The starting design is a 94-residue minibinder that lays two helices against a response regulator receiver domain-containing protein from Arenibacter.

Starting binder: GEAELRRRVEQRLGYLRAYKAEIKNSPSYRREVAAVMTRQNRRQAAPSPEAEQRLYELTEALIFQDLTPAQAEGYEQEIVAIVLAGARLKRRLQ

Target: MNFSIIDDDELYVFLIKKTLTKVAPIQFTNVFGNGLDAYNFIKENRENQDLLPDVLLLDLNMPIMDGWEFLEAYTKLKPTICKPIAIYICSSSISPDDVIAAENHIEVTDYIVKPLSKEKINQLLKTFNLSTPPKNSSL

In silico complex, binder last:
Amino acid sequence: MNFSIIDDDELYVFLIKKTLTKVAPIQFTNVFGNGLDAYNFIKENRENQDLLPDVLLLDLNMPIMDGWEFLEAYTKLKPTICKPIAIYICSSSISPDDVIAAENHIEVTDYIVKPLSKEKINQLLKTFNLSTPPKNSSL
Amino acid sequence: GEAELRRRVEQRLGYLRAYKAEIKNSPSYRREVAAVMTRQNRRQAAPSPEAEQRLYELTEALIFQDLTPAQAEGYEQEIVAIVLAGARLKRRLQ
């Protein structure tokens, strides 16, 4: 399962990558410091399942292109993307407006208040597995 | 602005608290965290050499030492103050 992170906070990115690799066989394929670099990567690789993430952890407050601007651009791009990407907003914001906007956004799977703990990671993986058959079912 | 910088510094200190147990269990992890913190502080505030040294010392103390909650809070408040002072000086020099 491939994760990508869109977040400009180097410390948070470092901490969460270390935490997630201890919990499950998760690969972090990409880290982007702004929405534009992430958008361009997805656009350029939209036909390549192996390069695209399965899960995208999206911060809201970033330079150049913020998380809401990314989601707006992503929504227009999504019909051309060769596989589903589960987008989780991970933000320090507890604003009701942000939570409501996320709940109403078709492309957002869930809103998680930072920091993303081991418990929240396990909940995320459990929810994701409910929508994806276990790989061991082939046995 | 200054309010945004304060919030981001306080958020990073909150991340250190949230992951403290994991950081303390690995010497190499502790060193990597200190290096990342130092790089971020340098980029955001451009502190004087003396202020940068103090930021490094405070960050290492938060990571490597068994501080009481009061000591940790005091060091965290000092980090915020130093970063904000650096940013104010940078604005005056422009």
């Amino acid at each position: 399962m491939n994760f990508s992170i869109i977040d400009d906070d180097e410390l948070y990115v470092f901490l969460i990558k270390k935490t997630l690799t201890k919990v499950a066989p998760i690969q972090f394929t990409n880290v982007f410091g702004n929405g534009l670099d992430a958008y361009n990567f997805i656009k350029e690789n939209r036909e390549n399942q192996d390069l695209l993430p399965d899960v995208l952890l999206l911060d809201l407050n970033m330079p150049i292109m913020d998380g809401w601007e990314f989601l707006e651009a992503y929504t227009k791009l999504k019909p051309t993307i060769c596989k589903p990407i589960a987008i989780y907003i991970c933000s320090s914001s507890i604003s009701p407006d942000d939570v409501i906007a996320a709940e109403n956004h078709i492309e957002v799977t869930d809103y998680i208040v930072k920091p993303l703990s081991k418990e929240k990671i396990n909940q995320l993986l459990k929810t994701f597995n409910l929508s994806t058959p276990p790989k061991n079912s082939s046995l | 602005g200054e309010a945004e910088l304060r919030r981001r510094v306080e958020q990073r200190l909150g991340y250190l608290r949230a992951y403290k147990a994991e950081i303390k269990n690995s010497p190499s992890y502790r060193r990597e965290v200190a290096a990342v913190m130092t790089r971020q502080n340098r980029r955001q505030a451009a502190p004087s050499p003396e202020a940068e040294q103090r930021l490094y010392e405070l960050t290492e103390a938060l990571i490597f030492q068994d501080l009481t909650p009061a000591q940790a809070e005091g060091y965290e408040q000092e980090i915020v103050a130093i970063v904000l002072a650096g940013a104010r000086l940078k604005r005056r020099l422009q």

On the binder's first helix, Y15 and Y19 rest against target P115 and nearby side chains. The second helix covers target L11, F14 and L15, while its R39, Q40 and R43 meet an acidic patch at target D9 and E10. Every structure and effect described here comes from computational prediction, not measurement.

## Variant 1

Should the binder substitutions A18L and R43N be considered a gain for binding? No, the variant is predicted to lose binding.

Leucine on the first helix touches target P115 as alanine did, but asparagine on the second gives up arginine's salt bridge to target E10. Binder Q40 also loses its hydrogen bond to the target L11 backbone. Either substitution could be responsible.

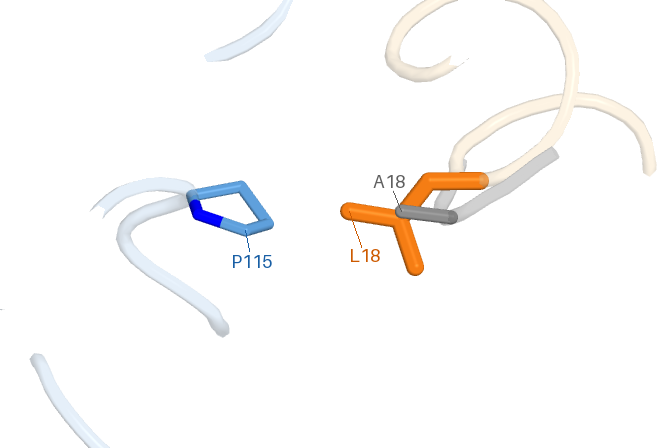
A18L beside target P115, with the old side chain gray, the new one orange and the target blue. Each close-up shows one of several predicted models, with close polar atoms joined by dashes; only those that persist from model to model count as bonds in the text.

## Variant 2

Would you estimate that Y19F improves, impairs or maintains binding? It likely improves predicted binding, and becomes the current lead.

Without its hydroxyl, the ring keeps target L15 and P115 but loses contact with T19 and a hydrogen bond to the L116 backbone. This largely nonpolar site may prefer a ring with no polar group to bury.

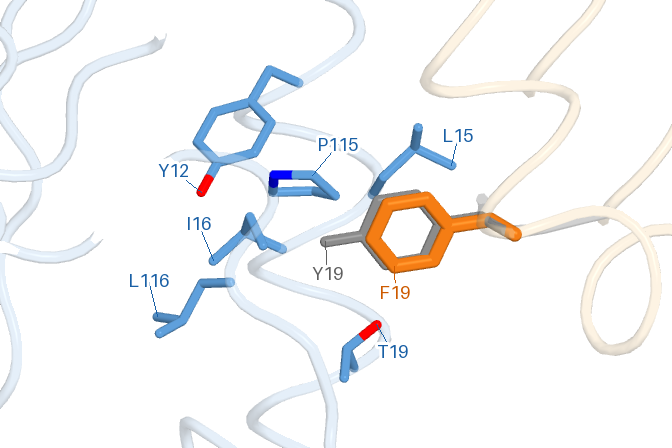
Y19F among target L15, T19, P115 and L116.

## Variant 3

Does binding get worse or better with Y15F and E32Q? Worse, according to the prediction.

The ring at binder position 15 keeps target Y12, K114 and P115 and adds D9. On the second helix, glutamine replaces a salt bridge to target K18 with a hydrogen bond. The lost charge attraction may matter, though neither substitution is tested alone.

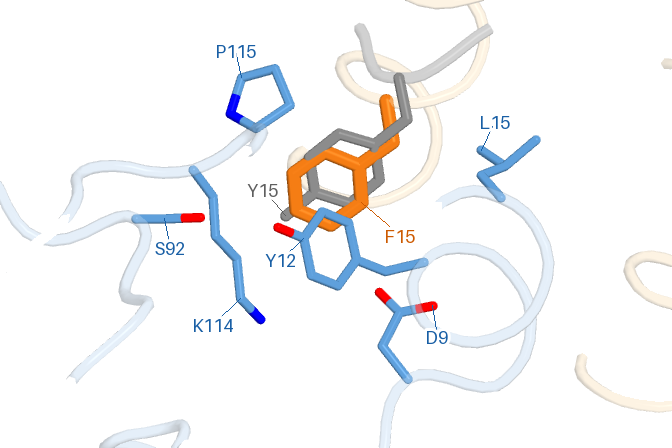
Y15F near target D9, Y12, K114 and P115.

## Variant 4

Does binding rise after Y15R and F19K? No, it is predicted to fall sharply.

The rings that covered target Y12, L15, K114 and P115 become flexible, positive side chains, and the binder can no longer be placed reliably. Such charges plausibly suit neither the nonpolar surface nor the nearby lysine.

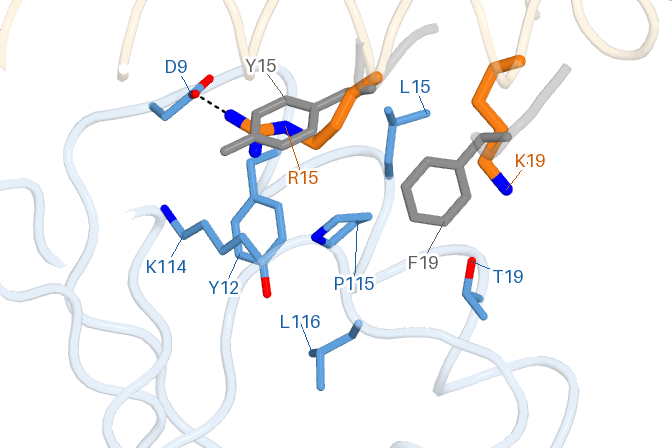
Y15R and F19K with target Y12, L15, K114 and P115.

## Variant 5

Is F19L with S26D a gain-of-binding variant? No, it loses binding in the model.

Leucine trades the ring's contacts with target L15 and P115 for F14, as the binder shifts and its salt bridges rearrange. Binder position 26, in a loop, makes no lasting contact before or after, so the missing ring is the likelier cause.

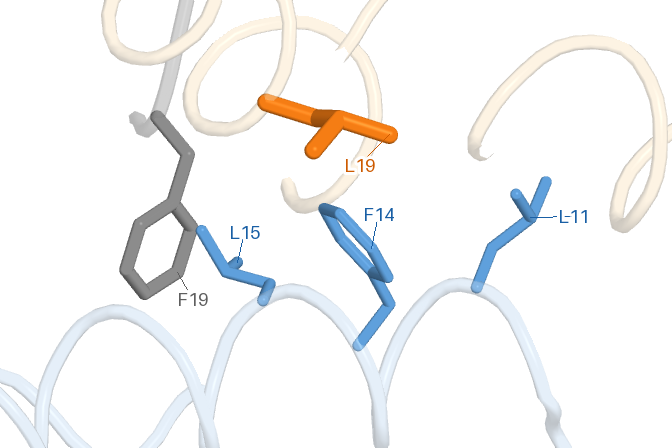
F19L near target L11, F14 and L15, with the old binder overlaid on the new pose.

## Variant 6

Do R8H and E22Y improve, impair or maintain binding? They likely impair it, by a large predicted margin.

The first helix loses its salt bridges to target D8 and K118, and the new tyrosine leans on target T19. Binder Y29 also leaves target F14 and L15. The cost cannot be assigned to either substitution alone.

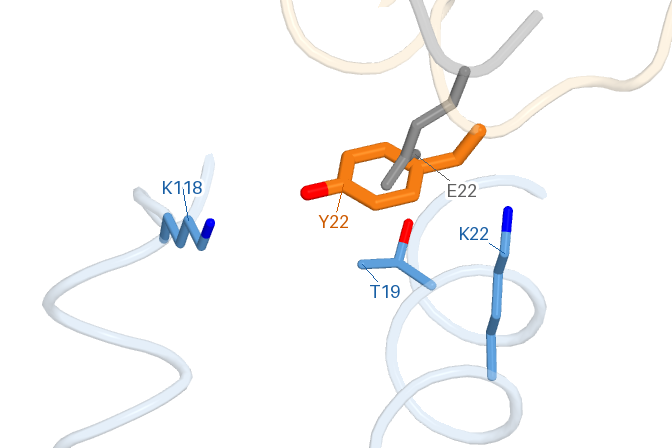
E22Y beside target T19, K22 and K118.

## Variant 7

Can you tell whether binding gets worse or better with Y15F and R30G? Better, the model suggests, and both join the current lead.

Phenylalanine keeps tyrosine's contacts with target Y12, K114 and P115, while position 30 on the second helix stays out of steady contact. Binder V33 takes over target L15 from binder Y29. These small changes hardly explain the gain, but the result casts suspicion on E32Q in variant 3.

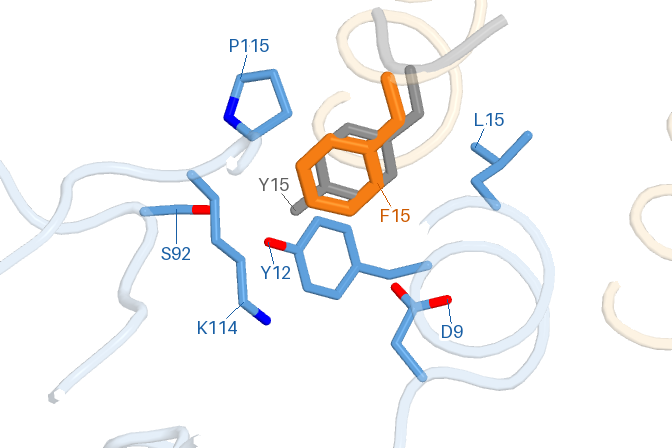
Y15F among target Y12, K114 and P115.

## Variant 8

Does binding rise after Y29M and Q40R? No, computed binding falls steeply.

Methionine retains tyrosine's contacts with target F14 and K18. Arginine, however, only grazes target D8 and E10, losing glutamine's hydrogen bonds to D9 and the L11 backbone. Fit may matter more here than complementary charge, although Y29M could contribute.

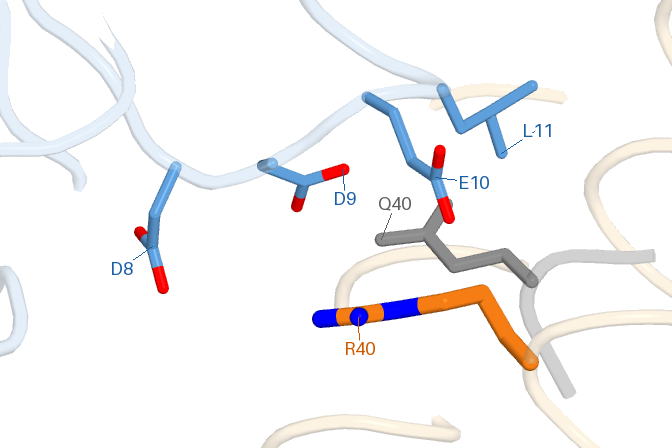
Q40R beside target D8, D9, E10 and L11.

## Variant 9

Should R12D with R42M be considered a gain-of-binding variant? Yes, it gains predicted binding, and both substitutions are carried forward.

Arginine at position 12 on the first helix lay against target D9 and L11. Aspartate keeps L11 but brings a like charge near D9, which is normally unfavorable. Position 42 on the second helix has no stable contact in either form. Binder Q40 gains a hydrogen bond to the target E10 backbone, which may help, but the substituted residues' own contacts do not explain the gain.

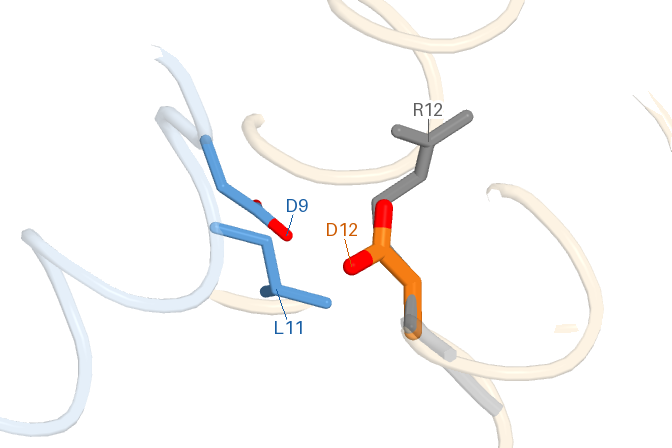
R12D beside target D9 and L11.

## Variant 10

Would you expect D12I and V36A to improve, impair or maintain binding? They are predicted to impair it greatly.

Isoleucine reaches beyond target L11 to Y12 and L15, and the binder shifts. On the second helix, alanine only brushes target L11 and F14, where valine sat against them and E10. Either the shift or the lost packing could account for the drop.

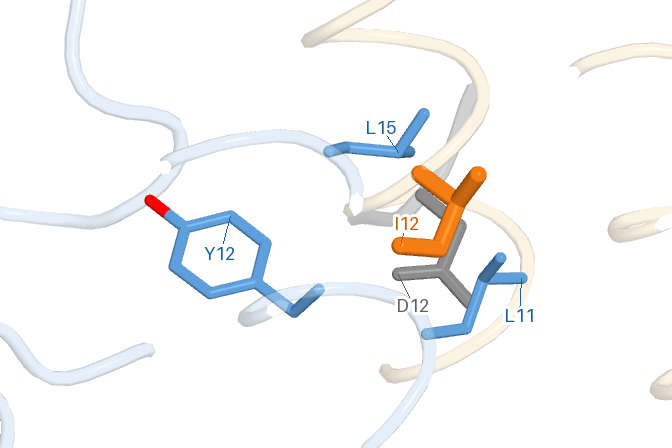
D12I near target L11, Y12 and L15, with the old binder overlaid on the new pose.

## Variant 11

Does binding get worse or better with Y29F? Most likely neither, as modelled, so the current lead stays.

The ring on the second helix still meets target F14 and K18 and adds T19, while binder E22 loses its polar links to target T19 and K22. The hydroxyl appears dispensable.

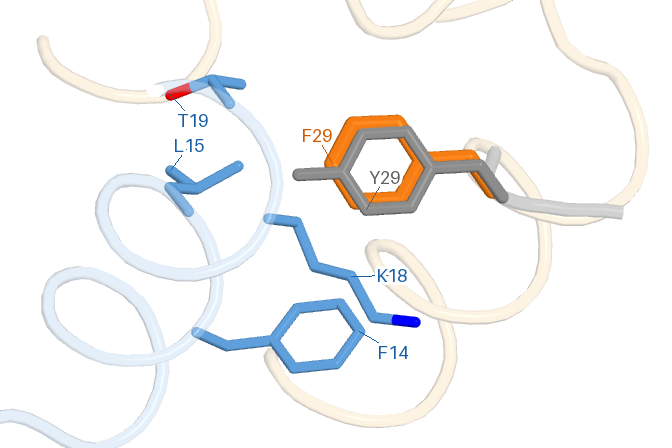
Y29F among target F14, L15, K18 and T19.

## Variant 12

Does binding rise after R8A and R43K? No, predicted binding stays about flat, and neither is kept.

Lysine preserves the salt bridge to target E10, while alanine loses the one to target D8. The D8 bridge therefore seems to add little, which points toward E22Y as the problem in variant 6.

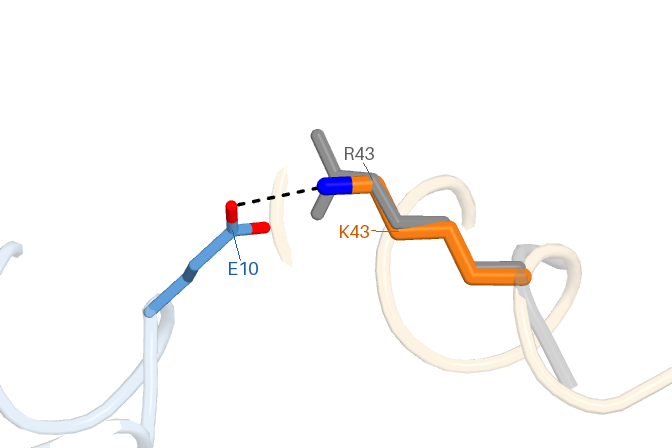
R43K beside target E10.

## Variant 13

Does V36S count as a gain-of-binding variant? No, it brings a large predicted loss.

Valine nestled against target E10, L11 and F14, whereas serine leaves the model without a reliable placement for the binder. A small polar side chain probably cannot replace that nonpolar packing, in keeping with the loss when V36A was present.

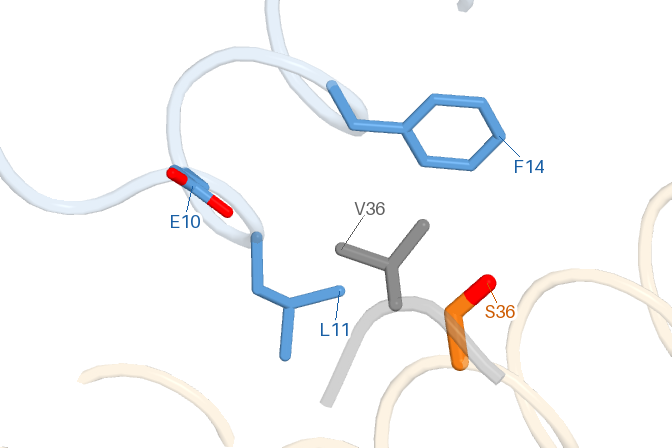
V36S with target E10, L11 and F14.

## Variant 14

Do R8N and Q40I improve, impair or maintain binding? They are expected to impair it severely.

Asparagine drops the salt bridge to target D8. Isoleucine touches target L11 but cannot make glutamine's hydrogen bonds to D9 and the backbone of E10 and L11. Since binder R8 seemed expendable earlier, Q40I is the stronger suspect.

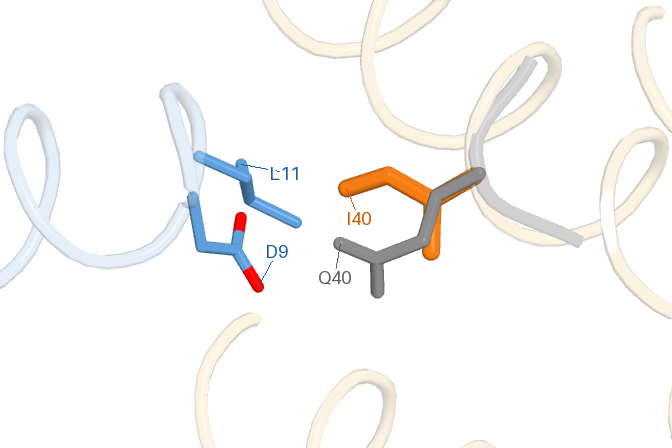
Q40I near target D9 and L11, with the old binder overlaid on the new pose.

## Variant 15

Can you tell whether binding gets worse or better with Q40N? Worse, going by the prediction.

Asparagine keeps the amide but is one carbon shorter, and it merely skims target D9, E10 and L11. Glutamine's length appears necessary to bring that amide within hydrogen-bonding distance.

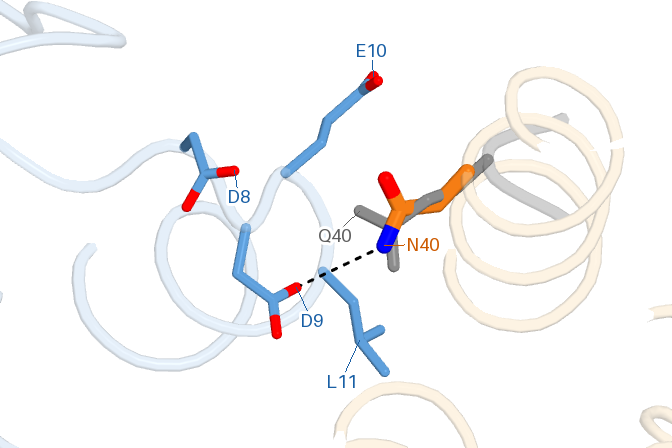
Q40N beside target D8, D9, E10 and L11.

## Variant 16

Does binding rise after F19K and M37Y? No, modelled binding falls sharply.

Binder F19 had covered target L15 and P115, and M37 on the second helix had touched target L11. No dependable pose emerges, as in the other variant containing F19K. A charge in place of the ring is a plausible cause, though the bulkier tyrosine may contribute.

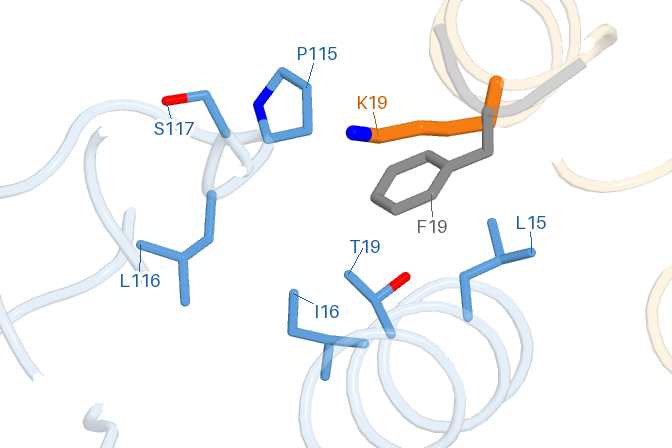
F19K near target L15, T19 and P115, with the variant overlaid on the earlier design's pose.

## Variant 17

Should D12Y with R43K be considered a gain-of-binding variant? No, it is predicted to lose binding heavily.

The new tyrosine keeps target L11, hydrogen-bonds to target D9 and reaches target Y12. The binder shifts, however: its Q11 leaves target S92, and its K43 fails to hold target E10. R43K was tolerated earlier and the variant with D12I also shifted, so a bulky, largely nonpolar group at binder position 12 may be what displaces it.

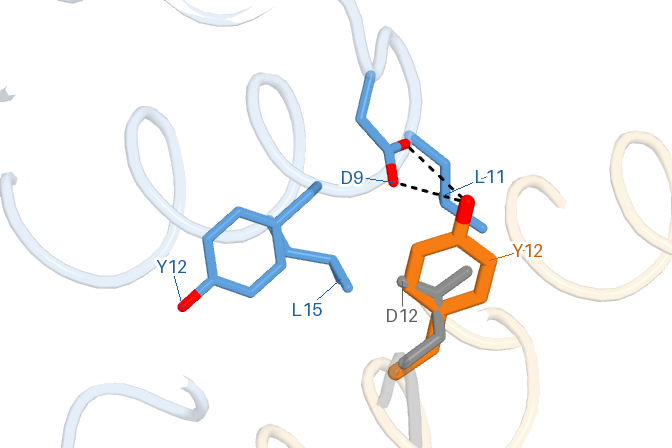
D12Y near target D9, L11, Y12 and L15, with the old binder overlaid on the new pose.

## The final design

The best design comes from variant 9 and carries R12D, Y15F, Y19F, R30G and R42M. Its interface is modelled with confidence, and its predicted binding is far better than that of the starting design.

Final binder: GEAELRRRVEQDLGFLRAFKAEIKNSPSYGREVAAVMTRQNMRQAAPSPEAEQRLYELTEALIFQDLTPAQAEGYEQEIVAIVLAGARLKRRLQ

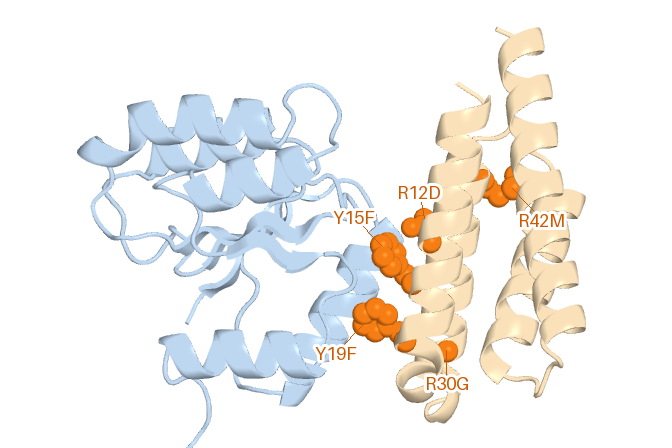
The whole final complex, with the target pale blue, the binder pale orange and side chains that differ from the start as orange spheres.

## What this target wants

The predictions favor a nonpolar center with well-placed hydrogen bonds beside it. Single substitutions give the clearest evidence: phenylalanine at binder position 19 against target L15 and P115, valine at binder position 36 against target L11 and F14, and glutamine at binder position 40 reaching target D9 and the adjoining backbone. Binder position 29 accepts tyrosine or phenylalanine.

Paired substitutions suggest, less firmly, that the binder should keep an aromatic ring at 15, aspartate at 12, glutamates at 22 and 32, and a positive charge at 43, while its R8 seems optional. The predictions argue against positive charges at binder positions 15 and 19, bulky nonpolar groups at 12, smaller or polar side chains at 36, and replacements at 40 that sacrifice glutamine's reach or hydrogen bonds.